# Tuning a nanobody against a RelE/ParE family toxin

The target is a type II toxin-antitoxin system RelE/ParE family toxin from Prevotellaceae.

Target sequence: MELRWLPFASEQLRADMQYVVDNFGEITAKKSLRRILDKVNELRKNPDIGIWDKKFSSDGIKVRHLNIGPNMVFYLIDRYEVVVIAVMHCKQSSYVINRAIRYALKNFFES

Starting nanobody, numbered sequentially along the chain: DVQLQASGGGSVQAGGSLRLSCVASQNLDDFSILGWYRQVPGSQRERVALIYQTYIDYAGSVEGRFTISRDNAKNSIYLQMNNLKPEDSAVYYCRARDRHVYWGQGTQVTVSS

Predicted starting complex, target first:
């Protein structure tokens, strides 16, 4: 399957990696980024490996996520592609995560 | 090449109804996202309604008044517009997406007070 990142998800990842740079240095950030990108790339062959998020799913929309260290990477499987819709931190509240996922789905529908 | 043909626009008085149709040149199941957008002169196109699989979403300004639907046998998507208001006046475009975005030519809706 093809892999696509929504701009919102890419910006969230950039912001998370900038936080790691600022607090733990560039070497740690590069290792973290590589780990995230490698794990997400596995979705191209194995799109079903993520946890189904029934809480953030609705009629006809199935949201899944990967846990990669403290990061949650949210995605959906569309006909031709895996679409990464959001990157969240595991300590963020359900309220913040739900708002972000709703915004990300709107971006997907309008993409 | 994908083609979308929108029709059903016209002039109505406020409170009236119109039904827009959009015929695709291929099976609707070939697309992931189907929808209707509208545009007034000087503004960007705005989403009115969309279908993704069984999920349907409406812009807040039309929710409860407009209904999007599809008929796969006719390769058609529809927009039933009820209780029309002058602010609904626009050119309405159907849109379909697979890997690419396809637009219909548009159909004018004019709602007079």
């Amino acid at each position: 399957m093809e892999l696509r990142w929504l701009p919102f998800a890419s910006e969230q990842l950039r912001a998370d990696m900038q936080y790691v740079v600022d607090n733990f240095g560039e070497i740690t950030a590069k290792k973290s980024l590589r780990r995230i990108l490698d794990k997400v790339n596995e979705l191209r062959k194995n799109p079903d490996i993520g946890i189904w998020d029934k809480k953030f799913s609705s009629d006809g929309i199935k949201v899944r996520h990967l846990n990669i260290g403290p990061n949650m990477v949210f995605y959906l499987i569309d006909r031709y592609e895996v679409v990464v819709i959001a990157v969240m931190h595991c300590k963020q509240s359900s309220y913040v995560i739900n708002r972000a996922i709703r915004y990300a789905l709107k971006n997907f529908f309008e993409s | 090449d994908v083609q979308l043909q929108a029709s059903g626009g016209g002039s109505v008085q406020a409170g009236g109804s119109l039904r827009l149709s959009c015929v695709a040149s291929q099976n609707l199941d070939d697309f992931s996202i189907l929808g209707w957008y509208r545009q007034v002169p000087g503004s960007q196109r705005e989403r009115v309604a969309l279908i993704y699989q069984t999920y349907i979403d409406y812009a807040g300004s039309v929710e409860g008044r407009f209904t999007i639907s599809r008929d796969n046998a006719k390769n058609s998507i529809y927009l039933q517009m009820n209780n029309l208001k002058p602010e609904d006046s626009a050119v309405y475009y159907c849109r379909a997406r697979d890997r690419h975005v396809y637009w219909g030519q548009g159909t004018q809706v004019t709602v007079s007070s």

Every structure here, and every gain, loss or tie, is a computational estimate rather than a measurement.

## 1. Thr54Ser and Arg99Met

The nanobody's Thr54, in CDR2, hydrogen-bonds to the backbone of target Gly60. Its Arg99, in CDR3, forms a salt bridge with target Glu2 and rests against target Tyr80. Modeled together, the substitutions appear to impair binding severely.

The variant cannot be placed reliably on the toxin. Serine keeps a hydroxyl while methionine gives up the charge, so the salt bridge is the likelier casualty, though the pair cannot prove it.

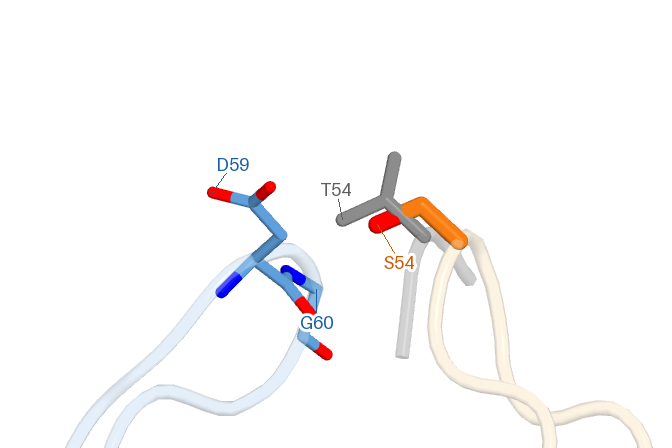
Thr54Ser near target Asp59 and Gly60, with the old side chain in gray, the new one in orange and target residues in blue. In every panel, a dashed line is a polar contact in that particular model; only those that persist from model to model count as bonds in the text.

## 2. Arg97Gln

In CDR3, Arg97 lies against target Ser111 and hydrogen-bonds to its backbone, but also sits near the like charge of target Arg4. In summary, Arg97Gln is a large predicted setback.

No dependable complex emerges. Removing a repulsion sounds helpful, but arginine's reach and hydrogen bonding at the toxin's C-terminus may be worth more.

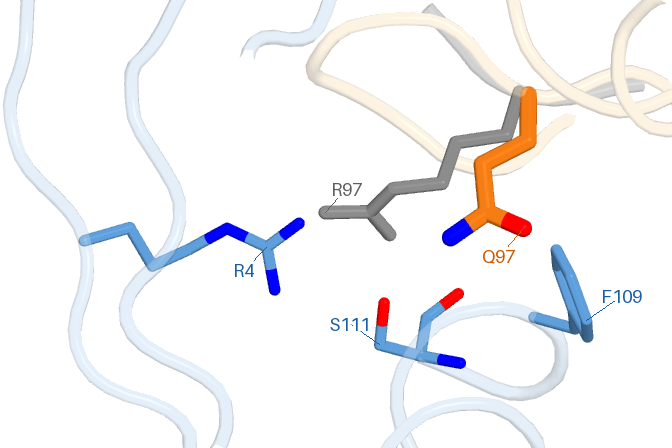
Arg97Gln with target Arg4, Phe109 and Ser111.

## 3. Asp98Met

Asp98, also in CDR3, only grazes target Tyr80. Against the incumbent, still the starting design, Asp98Met wins on predicted affinity.

Methionine now settles against Tyr80. A flexible, nonpolar side chain plausibly suits an aromatic neighbor better than a short carboxylate that prefers water. This variant becomes the incumbent.

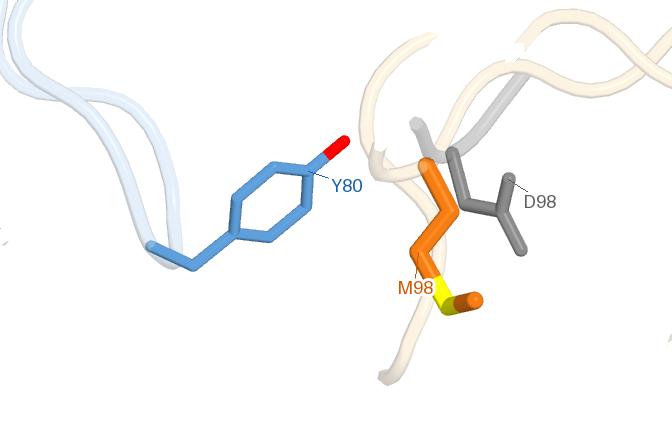
Asp98Met beside target Tyr80.

## 4. Arg97Tyr and Arg99Ser

These substitutions replace the CDR3 arginines that engage target Ser111 and Glu2, respectively. In the model, they appear to weaken binding greatly.

The binding mode becomes uncertain. Neither replacement is positively charged, and serine is far shorter than arginine. Either could be responsible, particularly as position 97 has already proved sensitive.

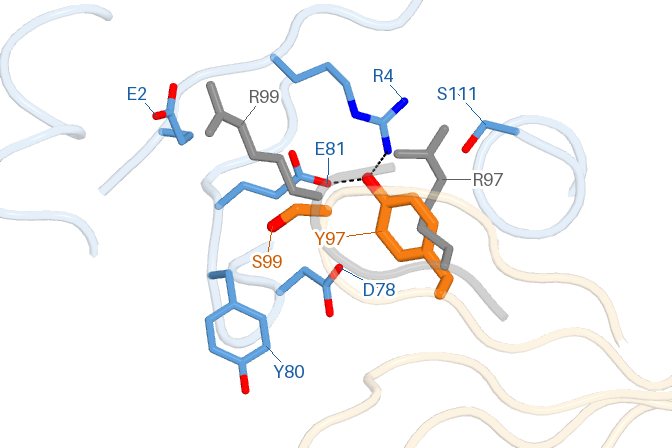
Arg97Tyr and Arg99Ser with target Glu2, Arg4, Tyr80 and Ser111.

## 5. Arg99Phe

Here the nanobody's Arg99, the salt-bridge partner of target Glu2, changes alone. The predicted verdict is a major setback.

There is no trustworthy pose. A phenyl ring could in principle lean on nearby target Tyr80, but it cannot pair with a glutamate. This single substitution suggests that the charge matters.

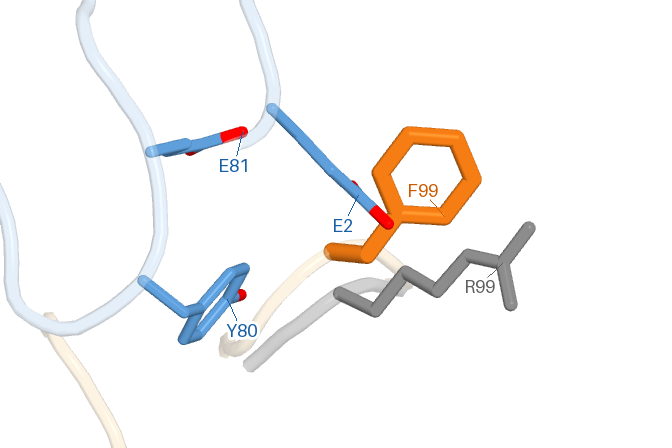
Arg99Phe with target Glu2, Tyr80 and Glu81.

## 6. Ser32Tyr

Ser32, in CDR1, hydrogen-bonds to target Asp78. Compared with the incumbent, Ser32Tyr loses heavily on computed affinity.

The model finds no convincing way to dock it. Tyrosine still has a hydroxyl, but carries it beyond a bulky ring, probably overshooting Asp78 and crowding the surrounding target loop.

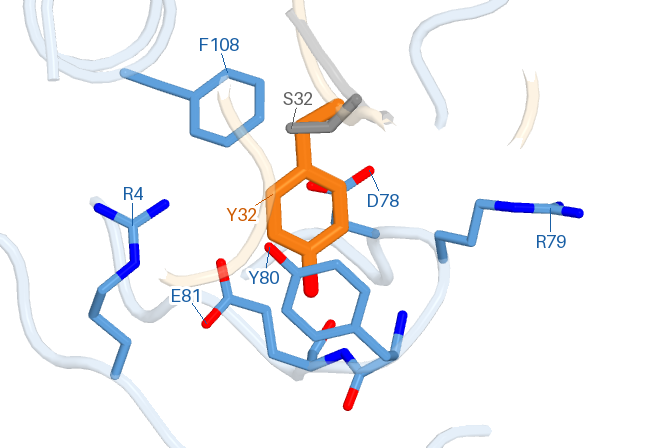
Ser32Tyr with target Asp78, Arg79, Tyr80 and Phe108.

## 7. Thr54Val and Arg99Trp

In the incumbent, Thr54 hydrogen-bonds to the backbone of target Asp59 and Gly60, while Arg99 pairs with target Glu2. The modeled double substitution appears to damage binding badly.

Its placement is unresolved. Valine mimics threonine's shape without the hydroxyl, and tryptophan lacks arginine's charge. Losing Arg99 could be enough by itself, so this says little about position 54.

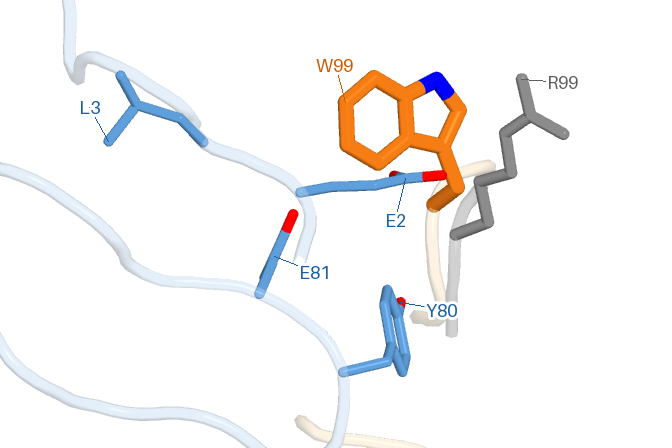
Arg99Trp with target Glu2, Tyr80 and Glu81.

## 8. Ile33Val

Ile33, in CDR1, nestles against Phe108 and Phe109 on a target helix. Overall, Ile33Val is predicted to be a neutral change.

Valine reaches the same rings. It is a carbon smaller but still branched and hydrophobic, which seems sufficient. The incumbent keeps Ile33.

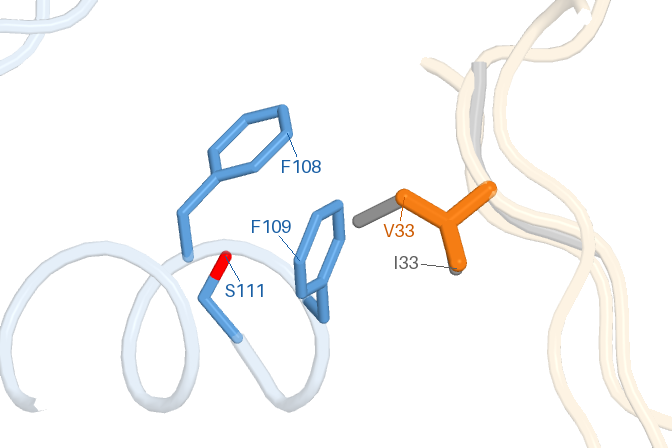
Ile33Val against target Phe108 and Phe109.

## 9. Tyr55Phe

Tyr55, in CDR2, contacts target Asp59, Ile61 and Phe109, and shares a backbone-to-backbone hydrogen bond with Asp59. Set against the incumbent, Tyr55Phe roughly ties on predicted affinity.

Phenylalanine keeps the packing with Ile61 and Phe109, while the Asp59 contacts disappear, including the hydrogen bond from the nanobody's Thr54. The ring apparently matters more than its hydroxyl or those bonds. Tyr55 stays.

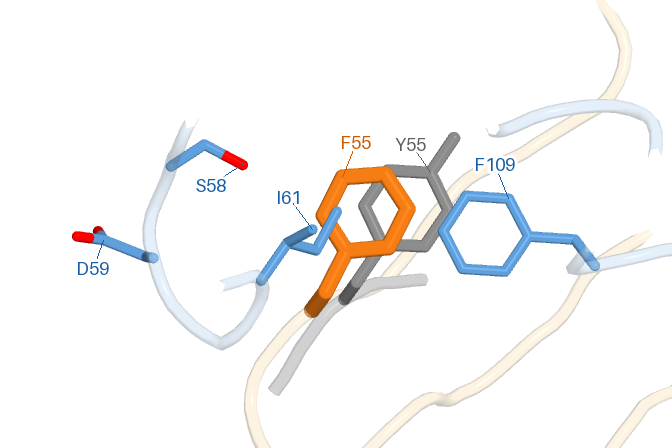
Tyr55Phe with target Asp59, Ile61 and Phe109.

## 10. Tyr52Phe and Arg95Tyr

Tyr52, in CDR2, sits among target Ile61, Asp78, Phe108 and Phe109 and hydrogen-bonds to Asp78. Arg95, in CDR3, hydrogen-bonds to the backbone of target Ser111. When modeled, this pair appears to undermine binding sharply.

No reliable arrangement is found. One substitution deletes a hydroxyl and the other removes a long, charged hydrogen-bond donor, and their effects cannot be separated.

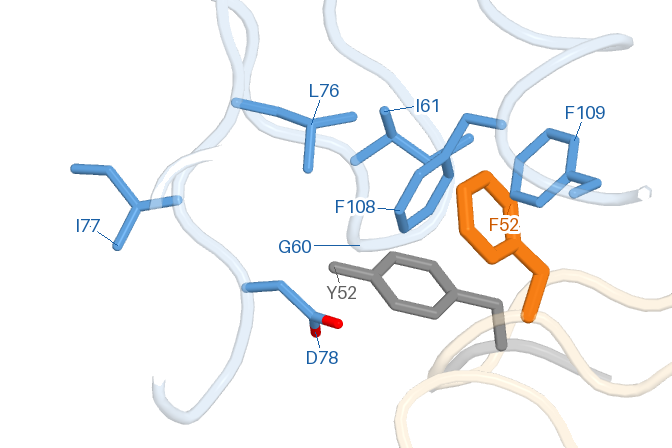
Tyr52Phe with target Ile61, Asp78, Phe108 and Phe109.

## 11. Ile33Gly

This removes the CDR1 side chain that meets target Phe108 and Phe109. The computed result is a large setback.

The complex is no longer well defined. Since valine is tolerated, the position seems to need some hydrophobic bulk. Glycine would leave a gap against the rings and may also loosen the nanobody's backbone.

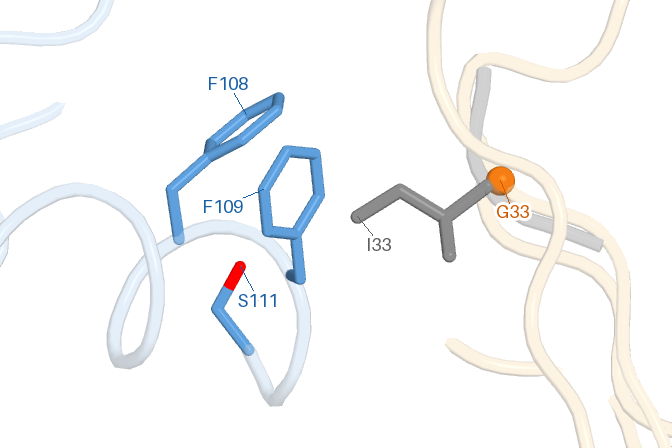
Ile33Gly beside target Phe108 and Phe109.

## 12. Asp30Asn and Phe31Val

Both positions are in CDR1. In the incumbent, Asp30 skims target Arg79 and Tyr80, and Phe31 makes only marginal contact with Arg79. The variant beats the incumbent on predicted affinity.

Asn30 remains peripheral, but Val31 forms a backbone hydrogen bond to Arg79. Elsewhere, the nanobody's Tyr55 gains contact with target Gly60, while its Tyr52, Thr54 and Arg97 lose hydrogen bonds to target Asp78, Asp59 and Ser111, respectively.

That mixed ledger does not readily explain the gain. CDR1 may simply sit more comfortably, and neither substitution can take sole credit. Both enter the incumbent alongside Met98.

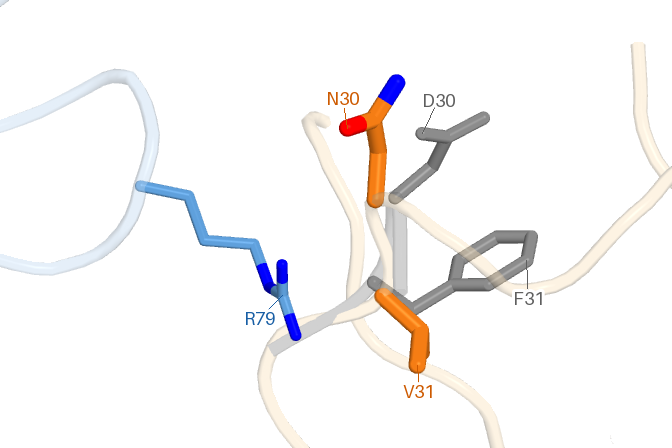
Asp30Asn and Phe31Val near target Arg79.

## 13. Tyr52Ser

The incumbent's Tyr52 still lies against target Ile61, Asp78, Phe108 and Phe109, though without its hydrogen bond. Modeling serine here suggests greatly impaired binding.

The nanobody has no credible docked position. Serine retains a hydroxyl but cannot fill the ring's space, which points to packing as an important part of Tyr52's job.

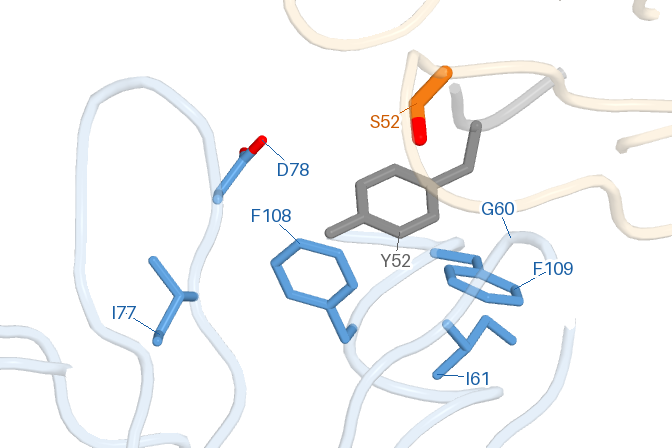
Tyr52Ser with target Ile61, Asp78, Phe108 and Phe109.

## 14. Val31Phe and Met98Asp

These restore two starting residues. In the incumbent, Val31 and Met98 make backbone hydrogen bonds to target Arg79 and Tyr80, respectively. The prediction comes out as a setback.

Neither Phe31 nor Asp98 holds a steady contact with the toxin. The nanobody's Tyr52 regains its hydrogen bond to target Asp78, and contact with target Gly60 shifts from Tyr55 to Tyr52 and Gln53. Its Arg95 loses a hydrogen bond to the backbone of target Glu110.

Side chains can influence where a backbone sits, which may explain the loosened hold on the Arg79–Tyr80 loop. Val31 and Met98 both stay.

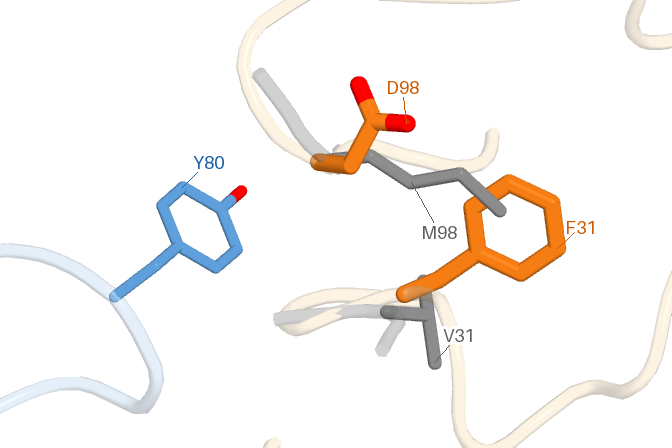
Val31Phe and Met98Asp, with target Tyr80.

## 15. Ser32Tyr and Ile33Val

In CDR1, Ser32 bonds to target Asp78 and Ile33 touches target Phe108 and Phe109. This variant falls far behind the incumbent on predicted affinity.

It yields no dependable pose. Each substitution has been tried alone on an earlier incumbent, and those results implicate Tyr32. Trimming its neighbor apparently does not make room for the ring.

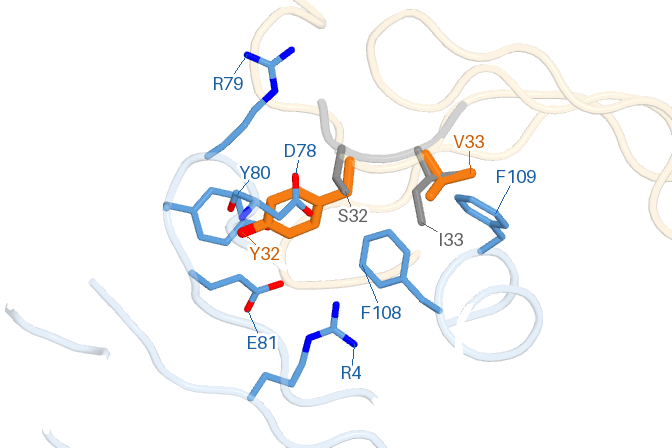
Ser32Tyr and Ile33Val with target Asp78, Arg79, Phe108 and Phe109.

## 16. Asp29Asn

Asp29, in CDR1, hydrogen-bonds through its backbone to target Arg79. The modeled substitution appears to leave binding essentially unaffected.

Asn29 makes the same bond. Because the interaction uses the main chain, the side chain's charge probably matters little, even near an arginine. Asp29 is retained.

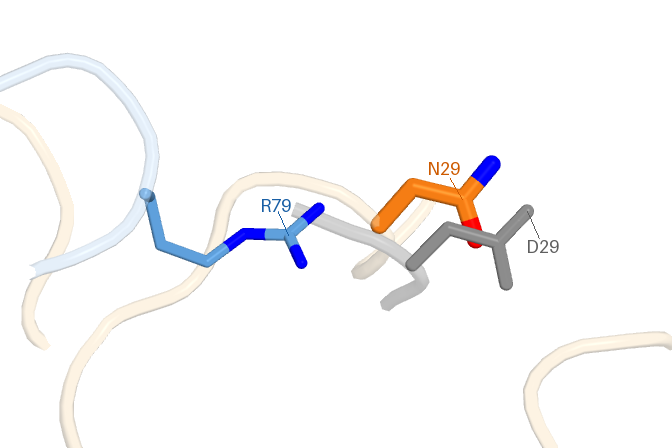
Asp29Asn beside target Arg79.

## 17. Gln53Asn

Gln53, in CDR2, lightly brushes target Gly60, Ile77 and Asp78. Summed up, Gln53Asn is a predicted improvement.

Asn53 fits against Gly60 and hydrogen-bonds both to its backbone and to target Arg79, while the nanobody's Tyr55 gives up its Gly60 contact. Shortening the side chain by one methylene seems to put the amide where it can bridge two target loops, with less flexibility to surrender. Asn53 joins the incumbent.

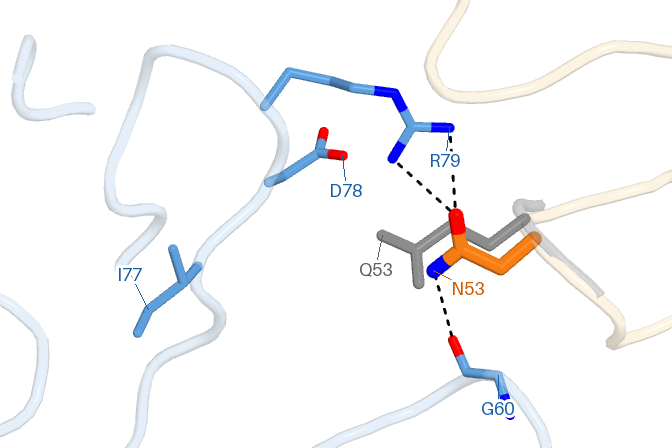
Gln53Asn with target Gly60, Ile77, Asp78 and Arg79.

## 18. Asn30Tyr and Arg97Trp

Asn30, in CDR1, sits at the fringe of target Arg79 and Tyr80. Arg97, in CDR3, rests on target Ser111 near target Arg4. Against the incumbent, the variant loses by a wide margin on computed affinity.

The model cannot settle on a complex. Tyr30 may contribute, but every replacement of Arg97 has accompanied a large loss, making Trp97 the stronger suspect.

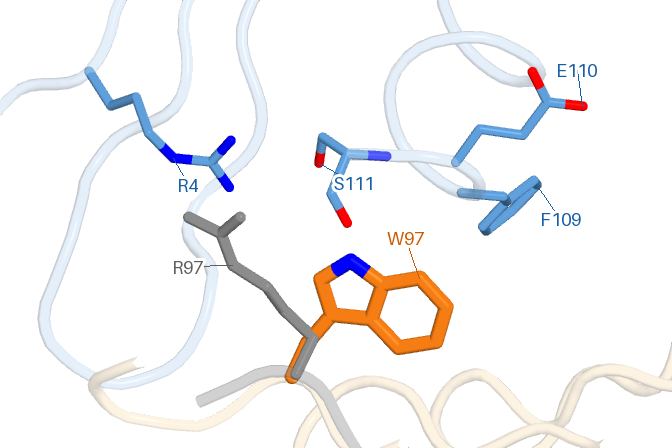
Arg97Trp with target Arg4, Phe109, Glu110 and Ser111.

## What this target wants from a binder

The best design is variant 17, carrying Asp30Asn, Phe31Val, Gln53Asn and Asp98Met. It is predicted to bind far better than the starting nanobody, with a confidently modeled interface.

Final sequence: DVQLQASGGGSVQAGGSLRLSCVASQNLDNVSILGWYRQVPGSQRERVALIYNTYIDYAGSVEGRFTISRDNAKNSIYLQMNNLKPEDSAVYYCRARMRHVYWGQGTQVTVSS

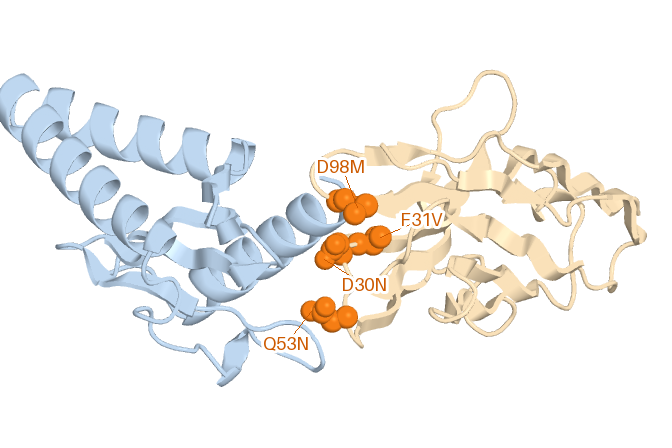
The final complex, with the target in pale blue, the nanobody in pale orange and the side chains that differ from the start as orange spheres.

The predictions favor hydrophobic cover for target Ile61, Phe108 and Phe109, supplied by the nanobody's Ile33, Leu50, Tyr52 and Tyr55. Position 33 accepts isoleucine or valine, and position 55 either tyrosine or phenylalanine. Position 52 is best left as tyrosine, which also hydrogen-bonds to target Asp78 in the final model.

Around the target's loops, they favor compact polar side chains on the binder: Ser32 for Asp78, and Asn53 for Gly60 and Arg79. The nanobody's Val31, introduced with Asn30, and its Met98 make backbone bonds to target Arg79 and Tyr80, respectively. Its Thr54 bonds to the backbone of target Gly60, but is never tested alone.

They also favor keeping the binder's arginines. Arg99 pairs with target Glu2, and Arg97 lies against target Ser111 despite the nearby target Arg4. Framework Arg47 forms a salt bridge with target Glu110, and Arg95 bonds to the backbone of target Glu110 and Ser111, though neither is probed in isolation.

On these predictions, the things to avoid are a bulky ring at binder position 32, hollowing out position 33 or 52, and trading Arg97 or Arg99 for an uncharged residue. The modeled gains come from reworking residues that only graze the toxin while leaving the established anchors in place.